Binder design against a bacterial metal-dependent hydrolase

Target, a bacterial metal-dependent hydrolase or possibly one domain of it: MKMEHHIAVSVPVSLSIWALTGSVWYFLMSLALGFLVDADHVLDYVREEKKFDMKDMFVKSYKGDFKKLYLIFHCFEFVPLVWLAGFFTGSFEFSAVFTIAYLSHMVPDQISNNTKPWGYFFFYRMANKFKMRKIFYVPRGGIHKV

Starting binder, a two-helix miniprotein of 70 residues: PAEHLPGPEREAYLRREGRAAIVAASLRFLRHFFRYEMGGMMRQKLAVIRADPDASDDDYYFNLGILAAL

Structure prediction before any mutation:
């Protein structure tokens, strides 16, 4: 899903969190989680290309030209982990805010991106050696043929 | 409803109504976004699944079920 759509979702979600909690800190965390999760694309690009070029990074991310995608911030496993941490710390408000804000990014991505059903599960990606074609649907001739 | 309350109580009431209105407007926008914008994106995803030689009919119908739930 494009960044502008993540911002469009993240702003209303973050405003609701602010209205319900009264916390500027939860608002800022929610806003950051709503669109900065995609920063793992930068990490995957730098790892594969061994350079930092913003224009080339966006082109390659859009076209799906990576052989392997780690996507270390796209992990549905974070949700049960944050609730486990909330259980041990006795603070479920943080866990709830994190979950709402994080899923406000992850669920639209799962639905709108060409992601396979298990593609945003870290252990699934690890079991498939982080191969791009195991994570995403890819049309015959690749996305370049569009 | 607020015009009969003392000043401090009236202000508290209006703040709660303002917060509730923000949440309600946000939820209305999000419902619209998921139904219409995401539905369009999901229809494009289904076309990609049909074009993927490694994808099965099960992949297609699973994702079709998600679109139907929207």
């Amino acid at each position: 899903m494009k960044m502008e759509h993540h911002i469009a979702v993240s702003v209303p979600v973050s405003l609701s969190i602010w209205a319900l909690t009264g916390s500027v800190w939860y608002f800022l965390m929610s806003l950051a989680l709503g669109f900065l999760v995609d920063a793992d694309h930068v990490l995957d690009y730098v790892r594969e290309e061994k350079k930092f070029d913003m224009k080339d990074m966006f082109v390659k991310s859009y076209k799906g030209d990576f052989k392997k995608l780690y996507l270390i911030f796209h992990c549905f496993e974070f949700v049960p982990l944050v609730w486990l941490a909330g259980f041990f710390t006795g603070s479920f408000e943080f866990s709830a805010v994190f979950t709402i804000a994080y899923l406000s990014h992850m669920v639209p991505d799962q639905i709108s991106n060409n992601t396979k059903p298990w593609g945003y599960f870290f252990f699934y990606r690890m079991a498939n050696k982080f191969k791009m074609r195991k994570i995403f649907y890819v049309p015959r001739g690749g996305i370049h043929k569009v | 409803p607020a015009e009969h309350l003392p000043g401090p109580e009236r202000e508290a009431y209006l703040r709660r109504e303002g917060r509730a209105a923000i949440v309600a407007a946000s939820l209305r926008f999000l419902r619209h976004f998921f139904r219409y914008e995401m539905g369009g994106m999901m229809r494009q995803k289904l076309a990609v699944i049909r074009a993927d030689p490694d994808a099965s009919d099960d992949d297609y119908y699973f994702n079709l079920g998600i679109l139907a739930a929207l």

The site on the target includes a largely nonpolar helical face from His5 to Leu20, a helical stretch from Val107 to Ser112, and loops spanning Asn113 to Pro117 and Tyr137 to Arg140. All structures and outcomes here come from computation, with no experimental measurement. Each round makes replacements in the parent, the best binder so far, and is judged against it.

1. Problem: Is binding to the target predicted to get worse or better when Ala68 changes to Gln? Solution: Most likely neither, so the parent stays. This position in the binder's second helix makes no lasting contact with the target as either residue, which probably leaves the longer, polar side chain little to contribute.

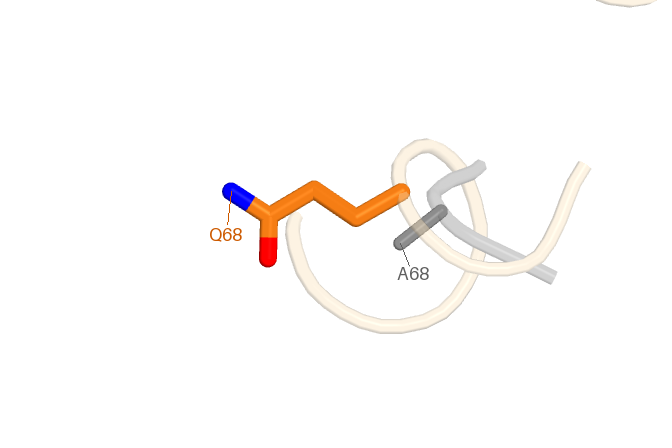
Ala68 to Gln, with no target residue near enough to draw; close-ups show the old side chain in gray, the new in orange and target residues in blue. The close-ups each come from a single predicted structure, whose polar contacts are dashed; the text follows the consensus of the predictions, so the two can differ.

2. Problem: Do Met38 to Leu and Lys45 to Asn improve the modelled affinity? Solution: No, predicted affinity drops sharply, and both are discarded. In the first helix, Leu38 keeps target Pro108, Ile111 and Ser112 but loses Met1. Lys45 hydrogen-bonds to the target backbone at Gln110, Asn113 and Thr115, whereas the shorter Asn bonds to Ile111, Ser112 and Asn114 and loses packing on Asn113 and Tyr137. Lysine's reach and charge may suit these backbone oxygens better, though Leu38 could share the blame.

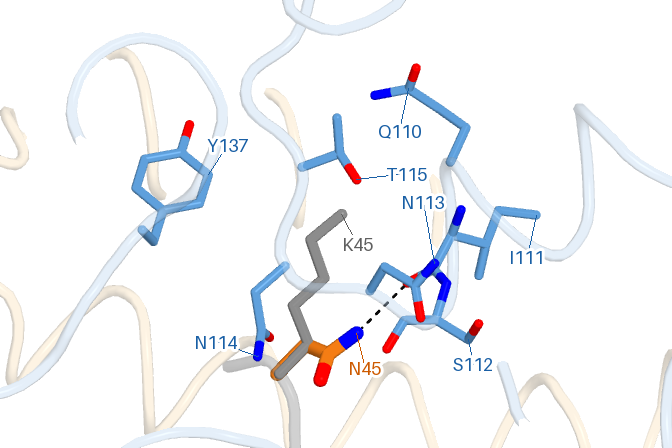
Lys45 to Asn, with target Gln110 through Thr115 and Tyr137.

3. Problem: Do Arg19 to Leu and Lys45 to Trp leave the computed affinity intact? Solution: No, it falls steeply, and the parent stands. Binder Arg19, in the first helix, originally rests on target Ala19, but the variant cannot be placed reliably, so its contacts are unknown. A rigid tryptophan is unlikely to reproduce lysine's backbone bonds, although the two replacements are not tested separately.

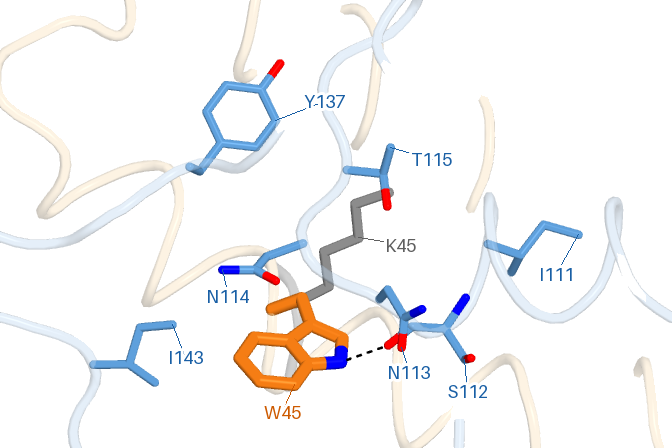
Lys45 to Trp, with target Ile111 through Thr115, Tyr137 and Ile143.

4. Problem: Is it true that Asp59 to Gly would leave predicted binding unaffected? Solution: Yes, essentially unaffected, and the parent is retained. Asp59, in the second helix, packs against and hydrogen-bonds to target Tyr137, while glycine only grazes Tyr137 and Pro117. Meanwhile, binder Lys45 trades its bonds to the target backbone at Gln110 and Asn113 for Ser112, and binder Asn63 picks up Gln110. The aspartate appears dispensable here, perhaps because other contacts adjust.

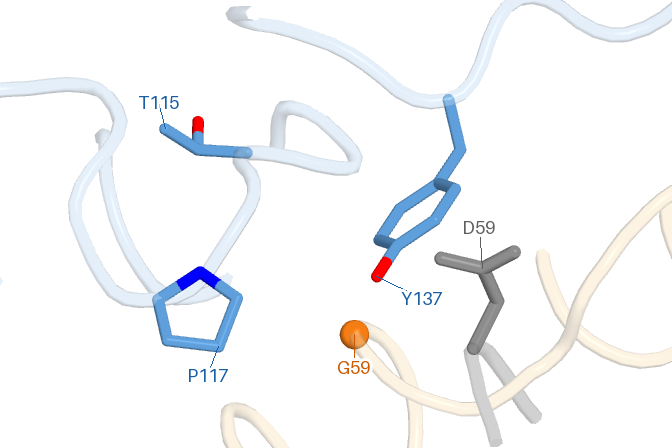
Asp59 to Gly, with the old binder overlaid on the new pose beside target Thr115, Pro117 and Tyr137.

5. Problem: Does modelled binding get worse or better with Met42 to Gly? Solution: Better, most likely, and this variant becomes the parent. Met42, in the first helix, lies against target Ile111, which glycine scarcely reaches. Binder Phe33 also loses target Met1, and binder Val48 and Asn63 lose target Tyr137. These losses do not explain the improvement; relief of crowding is only a guess.

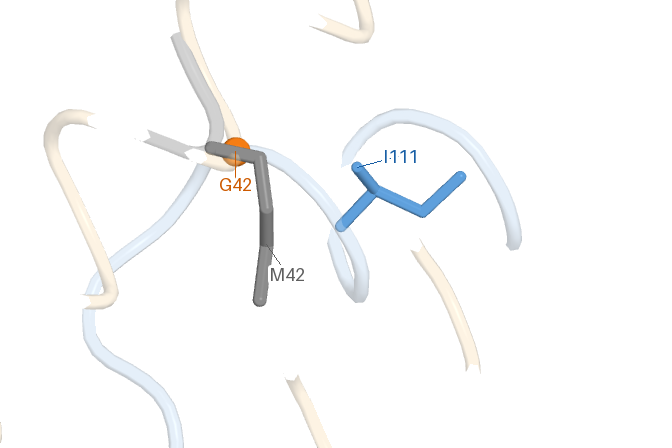
Met42 to Gly, with target Ile111.

6. Problem: Do Ser26 to Asn and Phe33 to Leu raise the predicted affinity? Solution: No, it drops, and neither is kept. Both lie in the first helix. Asn26 still touches target Pro12 but lacks serine's hydrogen bond to its backbone. Leu33 keeps target Val9 and exchanges His5 for Ala8, while binder Ile22, Phe29 and Met38 each shed some packing. The small hydroxyl, the aromatic ring or both may fit this face more closely.

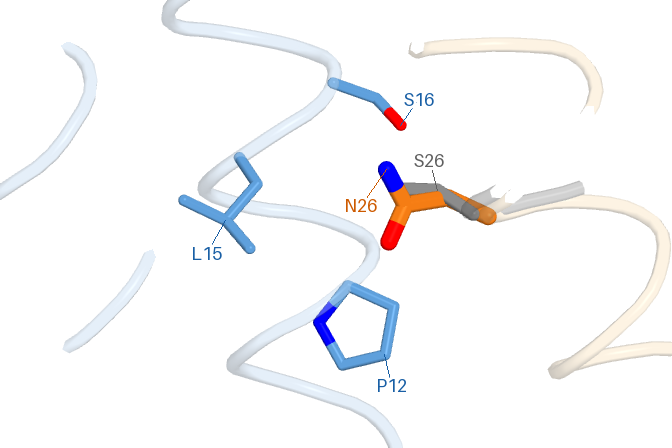
Ser26 to Asn, with target Pro12, Leu15 and Ser16.

7. Problem: Is the computed affinity unchanged by Met41 to Gln and Asp52 to Thr? Solution: No, it actually increases, and both enter the parent. In the first helix, Gln41 gives up methionine's packing on target Met1 and His5, keeps Ser112 and hydrogen-bonds to His5. In the connecting loop, Thr52 stays against target Tyr137 but loses the bond to Val138's backbone. An amide plausibly suits the polar histidine and serine, but the credit belongs to the pair of replacements.

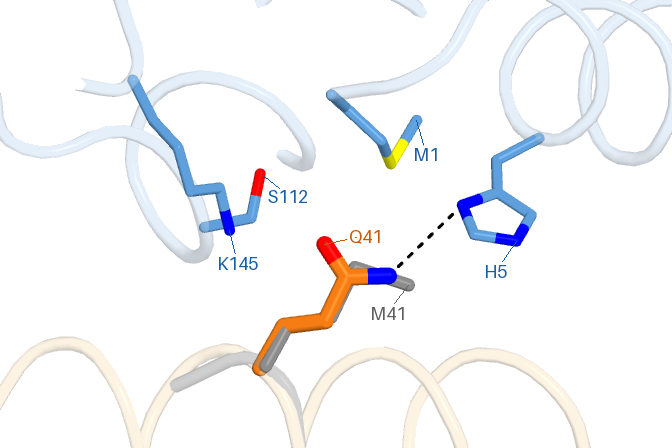
Met41 to Gln, with target Met1, His5, Ser112 and Lys145.

8. Problem: Would Gln41 to Tyr, Thr52 to Tyr and Asp59 to Val leave predicted binding unaffected? Solution: No, it would drop heavily, so the parent stays. Tyr41 adds contacts with target Met1 and Lys2, and Tyr52 with target Lys116 and Val138. Val59 cannot hydrogen-bond to target Tyr137, and binder Lys45 loses target Asn114 and Thr115. The bulky rings may gain their contacts by disturbing the fit along the target loop.

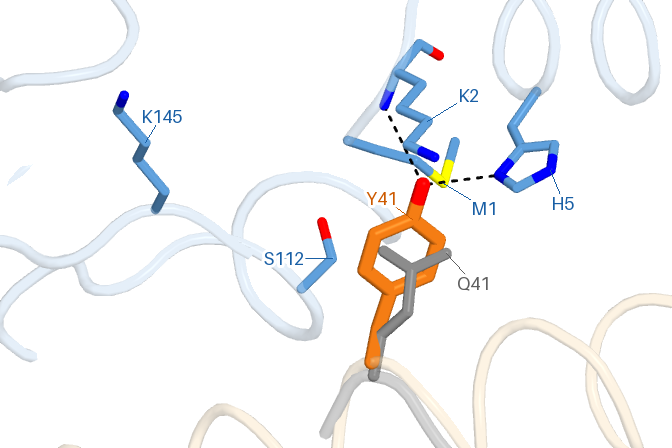
Gln41 to Tyr, with target Met1, Lys2, His5, Ser112 and Lys145.

9. Problem: Is binding expected to get worse or better with Phe33 to Tyr, Glu37 to Lys and Ala55 to Gly? Solution: Worse, most likely, and all are dropped. Tyr33 gains a hydrogen bond to target His5, but nearby Lys37 loses glutamate's packing on that histidine, and binder Gln41 loses its bond to it. In the loop, Gly55 retains little of alanine's contact with target Tyr137. These losses may outweigh the gains, which include a salt bridge from binder Asp54 to target Lys116.

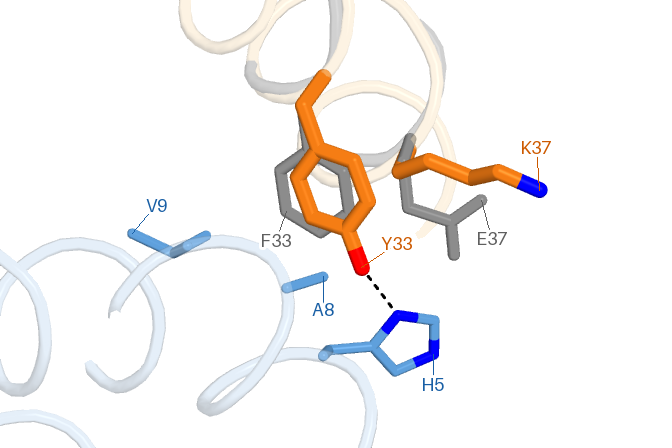
Phe33 to Tyr and Glu37 to Lys, with target His5, Ala8 and Val9.

10. Problem: Does Asn63 to Tyr improve the modelled affinity? Solution: No, predicted affinity is steady, and the parent is unchanged. Asn63, in the second helix, only brushes target Gln110 and Tyr137. Tyrosine lies against target Gln110, Lys116 and Pro117 and hydrogen-bonds to Gln110 and the backbone of Thr115 and Lys116. Its ring and hydroxyl look well matched to the loop, yet the added contacts bring no clear benefit.

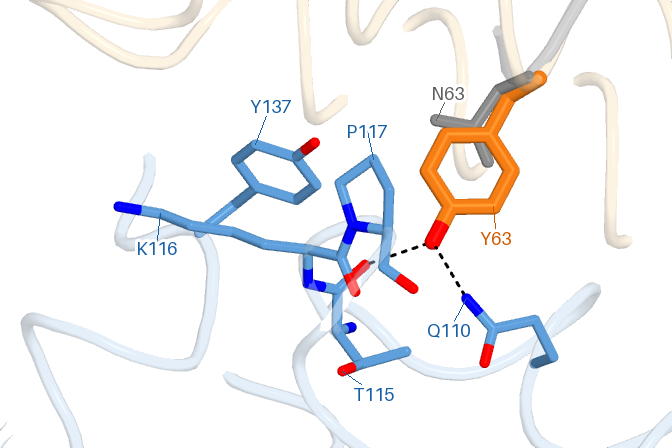
Asn63 to Tyr, with target Gln110, Thr115, Lys116, Pro117 and Tyr137.

11. Problem: Do Glu37 to Asp, Lys45 to Arg and Leu70 to Ile leave the computed affinity intact? Solution: No, it drops greatly, and none is adopted. In the parent, Glu37 touches target His5, Lys45 bonds to the target backbone, and the terminal Leu70 rests on target Ile111. The variant yields no trustworthy arrangement to compare. Arginine keeps the charge, but its broad tip may not fit where lysine's amine does; the other replacements could also be responsible.

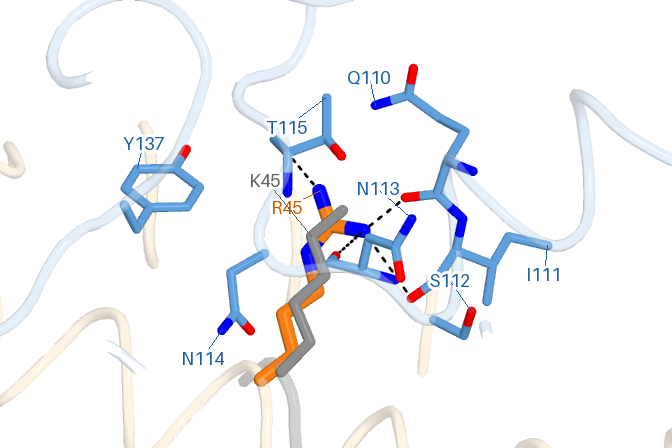
Lys45 to Arg, with target Gln110 through Thr115 and Tyr137.

12. Problem: Is it true that Pro1 to Gln, Asp57 to Glu and Asn63 to Tyr would leave predicted binding unaffected? Solution: No, it would rise, and all three join the parent. Binder positions 1, at the chain's start, and 57, in the second helix, have no stable target contact before or after. Tyr63 repeats its contacts from round 10 and also packs on target Tyr137. Since tyrosine alone makes no clear difference, the gain seems to need one or both companions, perhaps through an indirect effect on the binder's shape.

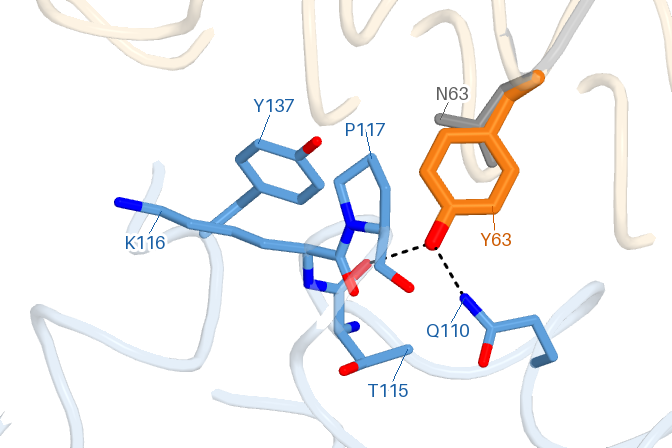
Asn63 to Tyr, with target Gln110, Thr115, Lys116, Pro117 and Tyr137.

13. Problem: Does modelled binding get worse or better with Gln41 to Asn, Val48 to Phe and Phe62 to Met? Solution: Much worse, most likely, so the parent stands. The shorter Asn41 keeps its bond to target Ser112 but no longer reaches His5. Phe48, late in the first helix, adds target Val146 to valine's Asn114 and Pro139. Met62, in the second helix, still touches target Pro117, but neighbouring Tyr63 loses target Lys116 and its packing on Gln110. Lost reach at 41 or altered packing near the loops could account for the decline.

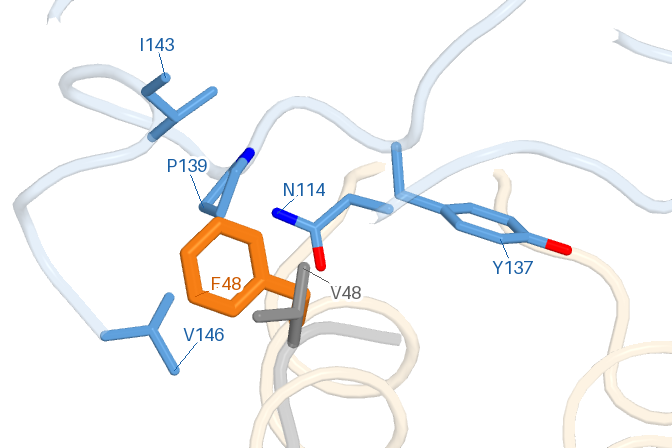
Val48 to Phe, with target Asn114, Tyr137, Pro139, Ile143 and Val146.

14. Problem: Does Ala51 to Ser improve the predicted affinity? Solution: No, it holds steady, and alanine stays. At the end of the first helix, either residue only skims target Pro139 and Arg140. The added hydroxyl apparently finds no useful partner.

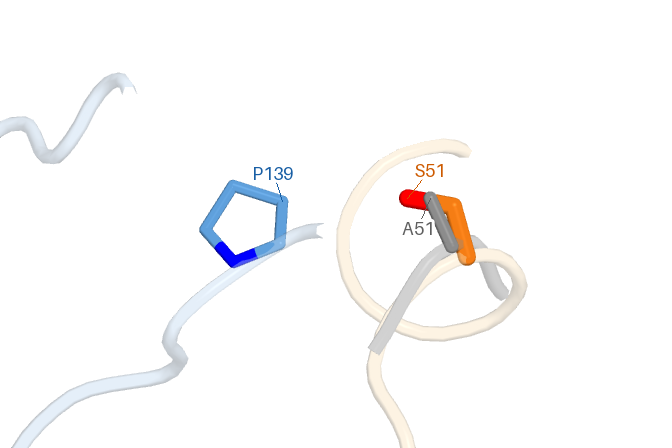
Ala51 to Ser, with target Pro139.

15. Problem: Does the computed affinity stay intact with Val48 to His and Asp59 to Leu? Solution: No, it falls a long way, and both are set aside. His48 keeps target Pro139 but loses Asn114. Leu59 packs on target Pro117 and Tyr137 without aspartate's hydrogen bond, while binder Gln41, Lys45 and Ala55 each lose a contact. Glycine's tolerance in round 4 suggests that the missing bond at 59 is insufficient explanation; extra bulk at either position may matter more.

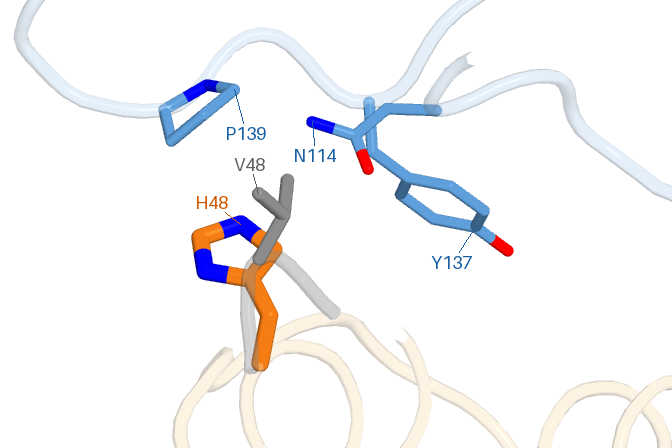
Val48 to His, with target Asn114, Tyr137 and Pro139.

16. Problem: Would Leu30 to Val and Asp59 to Gln leave predicted binding unaffected? Solution: No, it would drop, and the parent is retained. Leu30, in the first helix, covers target Val9, Pro12 and Val13, whereas the shorter valine reaches only Pro12. Gln59 preserves aspartate's contacts with target Pro117 and Tyr137, though binder Gln41 loses its bond to target Ser112. Reduced nonpolar packing at 30 is a plausible cause, but it is not isolated.

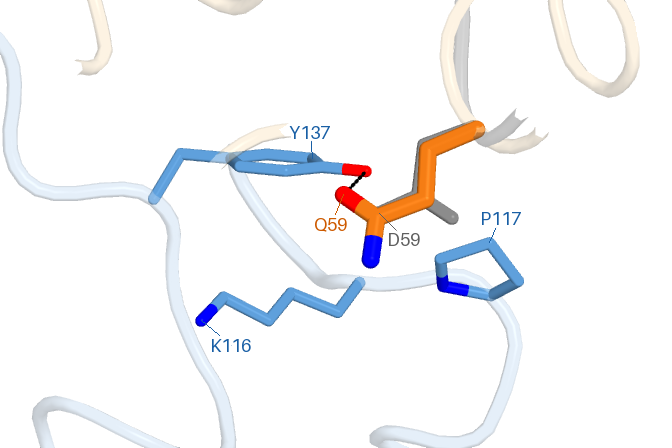
Asp59 to Gln, with target Lys116, Pro117 and Tyr137.

The best design overall comes from round 12. It carries Pro1 to Gln, Met41 to Gln, Met42 to Gly, Asp52 to Thr, Asp57 to Glu and Asn63 to Tyr, and is predicted to bind far better than the starting binder, with a confidently modelled interface.

Final binder: QAEHLPGPEREAYLRREGRAAIVAASLRFLRHFFRYEMGGQGRQKLAVIRATPDASEDDYYFYLGILAAL

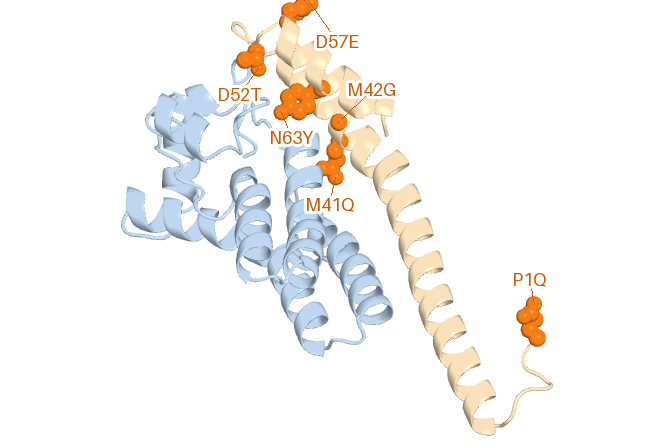
The whole final complex, with the target in pale blue, the binder in pale orange and side chains that differ from the start as orange spheres.

Against this target, the predictions favor a nonpolar stripe of binder Ile22, Val23, Phe29, Leu30, Phe33 and Phe34 along the target's first helix, with a small hydroxyl at binder position 26 bonding to target Pro12's backbone. Binder Met38, Ile66 and Leu70 cover target Ile111, and glycine is preferred to methionine at binder position 42. The polar region appears to suit a glutamine at 41, long enough to bridge target His5 and Ser112, and a lysine at 45 that reaches the target backbone at Gln110, Asn113 and Thr115. Around the target loops, the favored binder has a compact valine at 48, Ile49, Thr52, Ala55 and Asp59 against target Tyr137, and aromatic rings at 62 and 63 on target Pro117, with Tyr63 showing a benefit only alongside the replacements at 1 and 57.

The predictions argue against replacing Lys45, shortening Leu30 or Gln41, and enlarging positions 48 or 59, although each warning rests on combined replacements. They also favor judging the whole fit, since added contacts can accompany a decline and removing a side chain can bring a gain.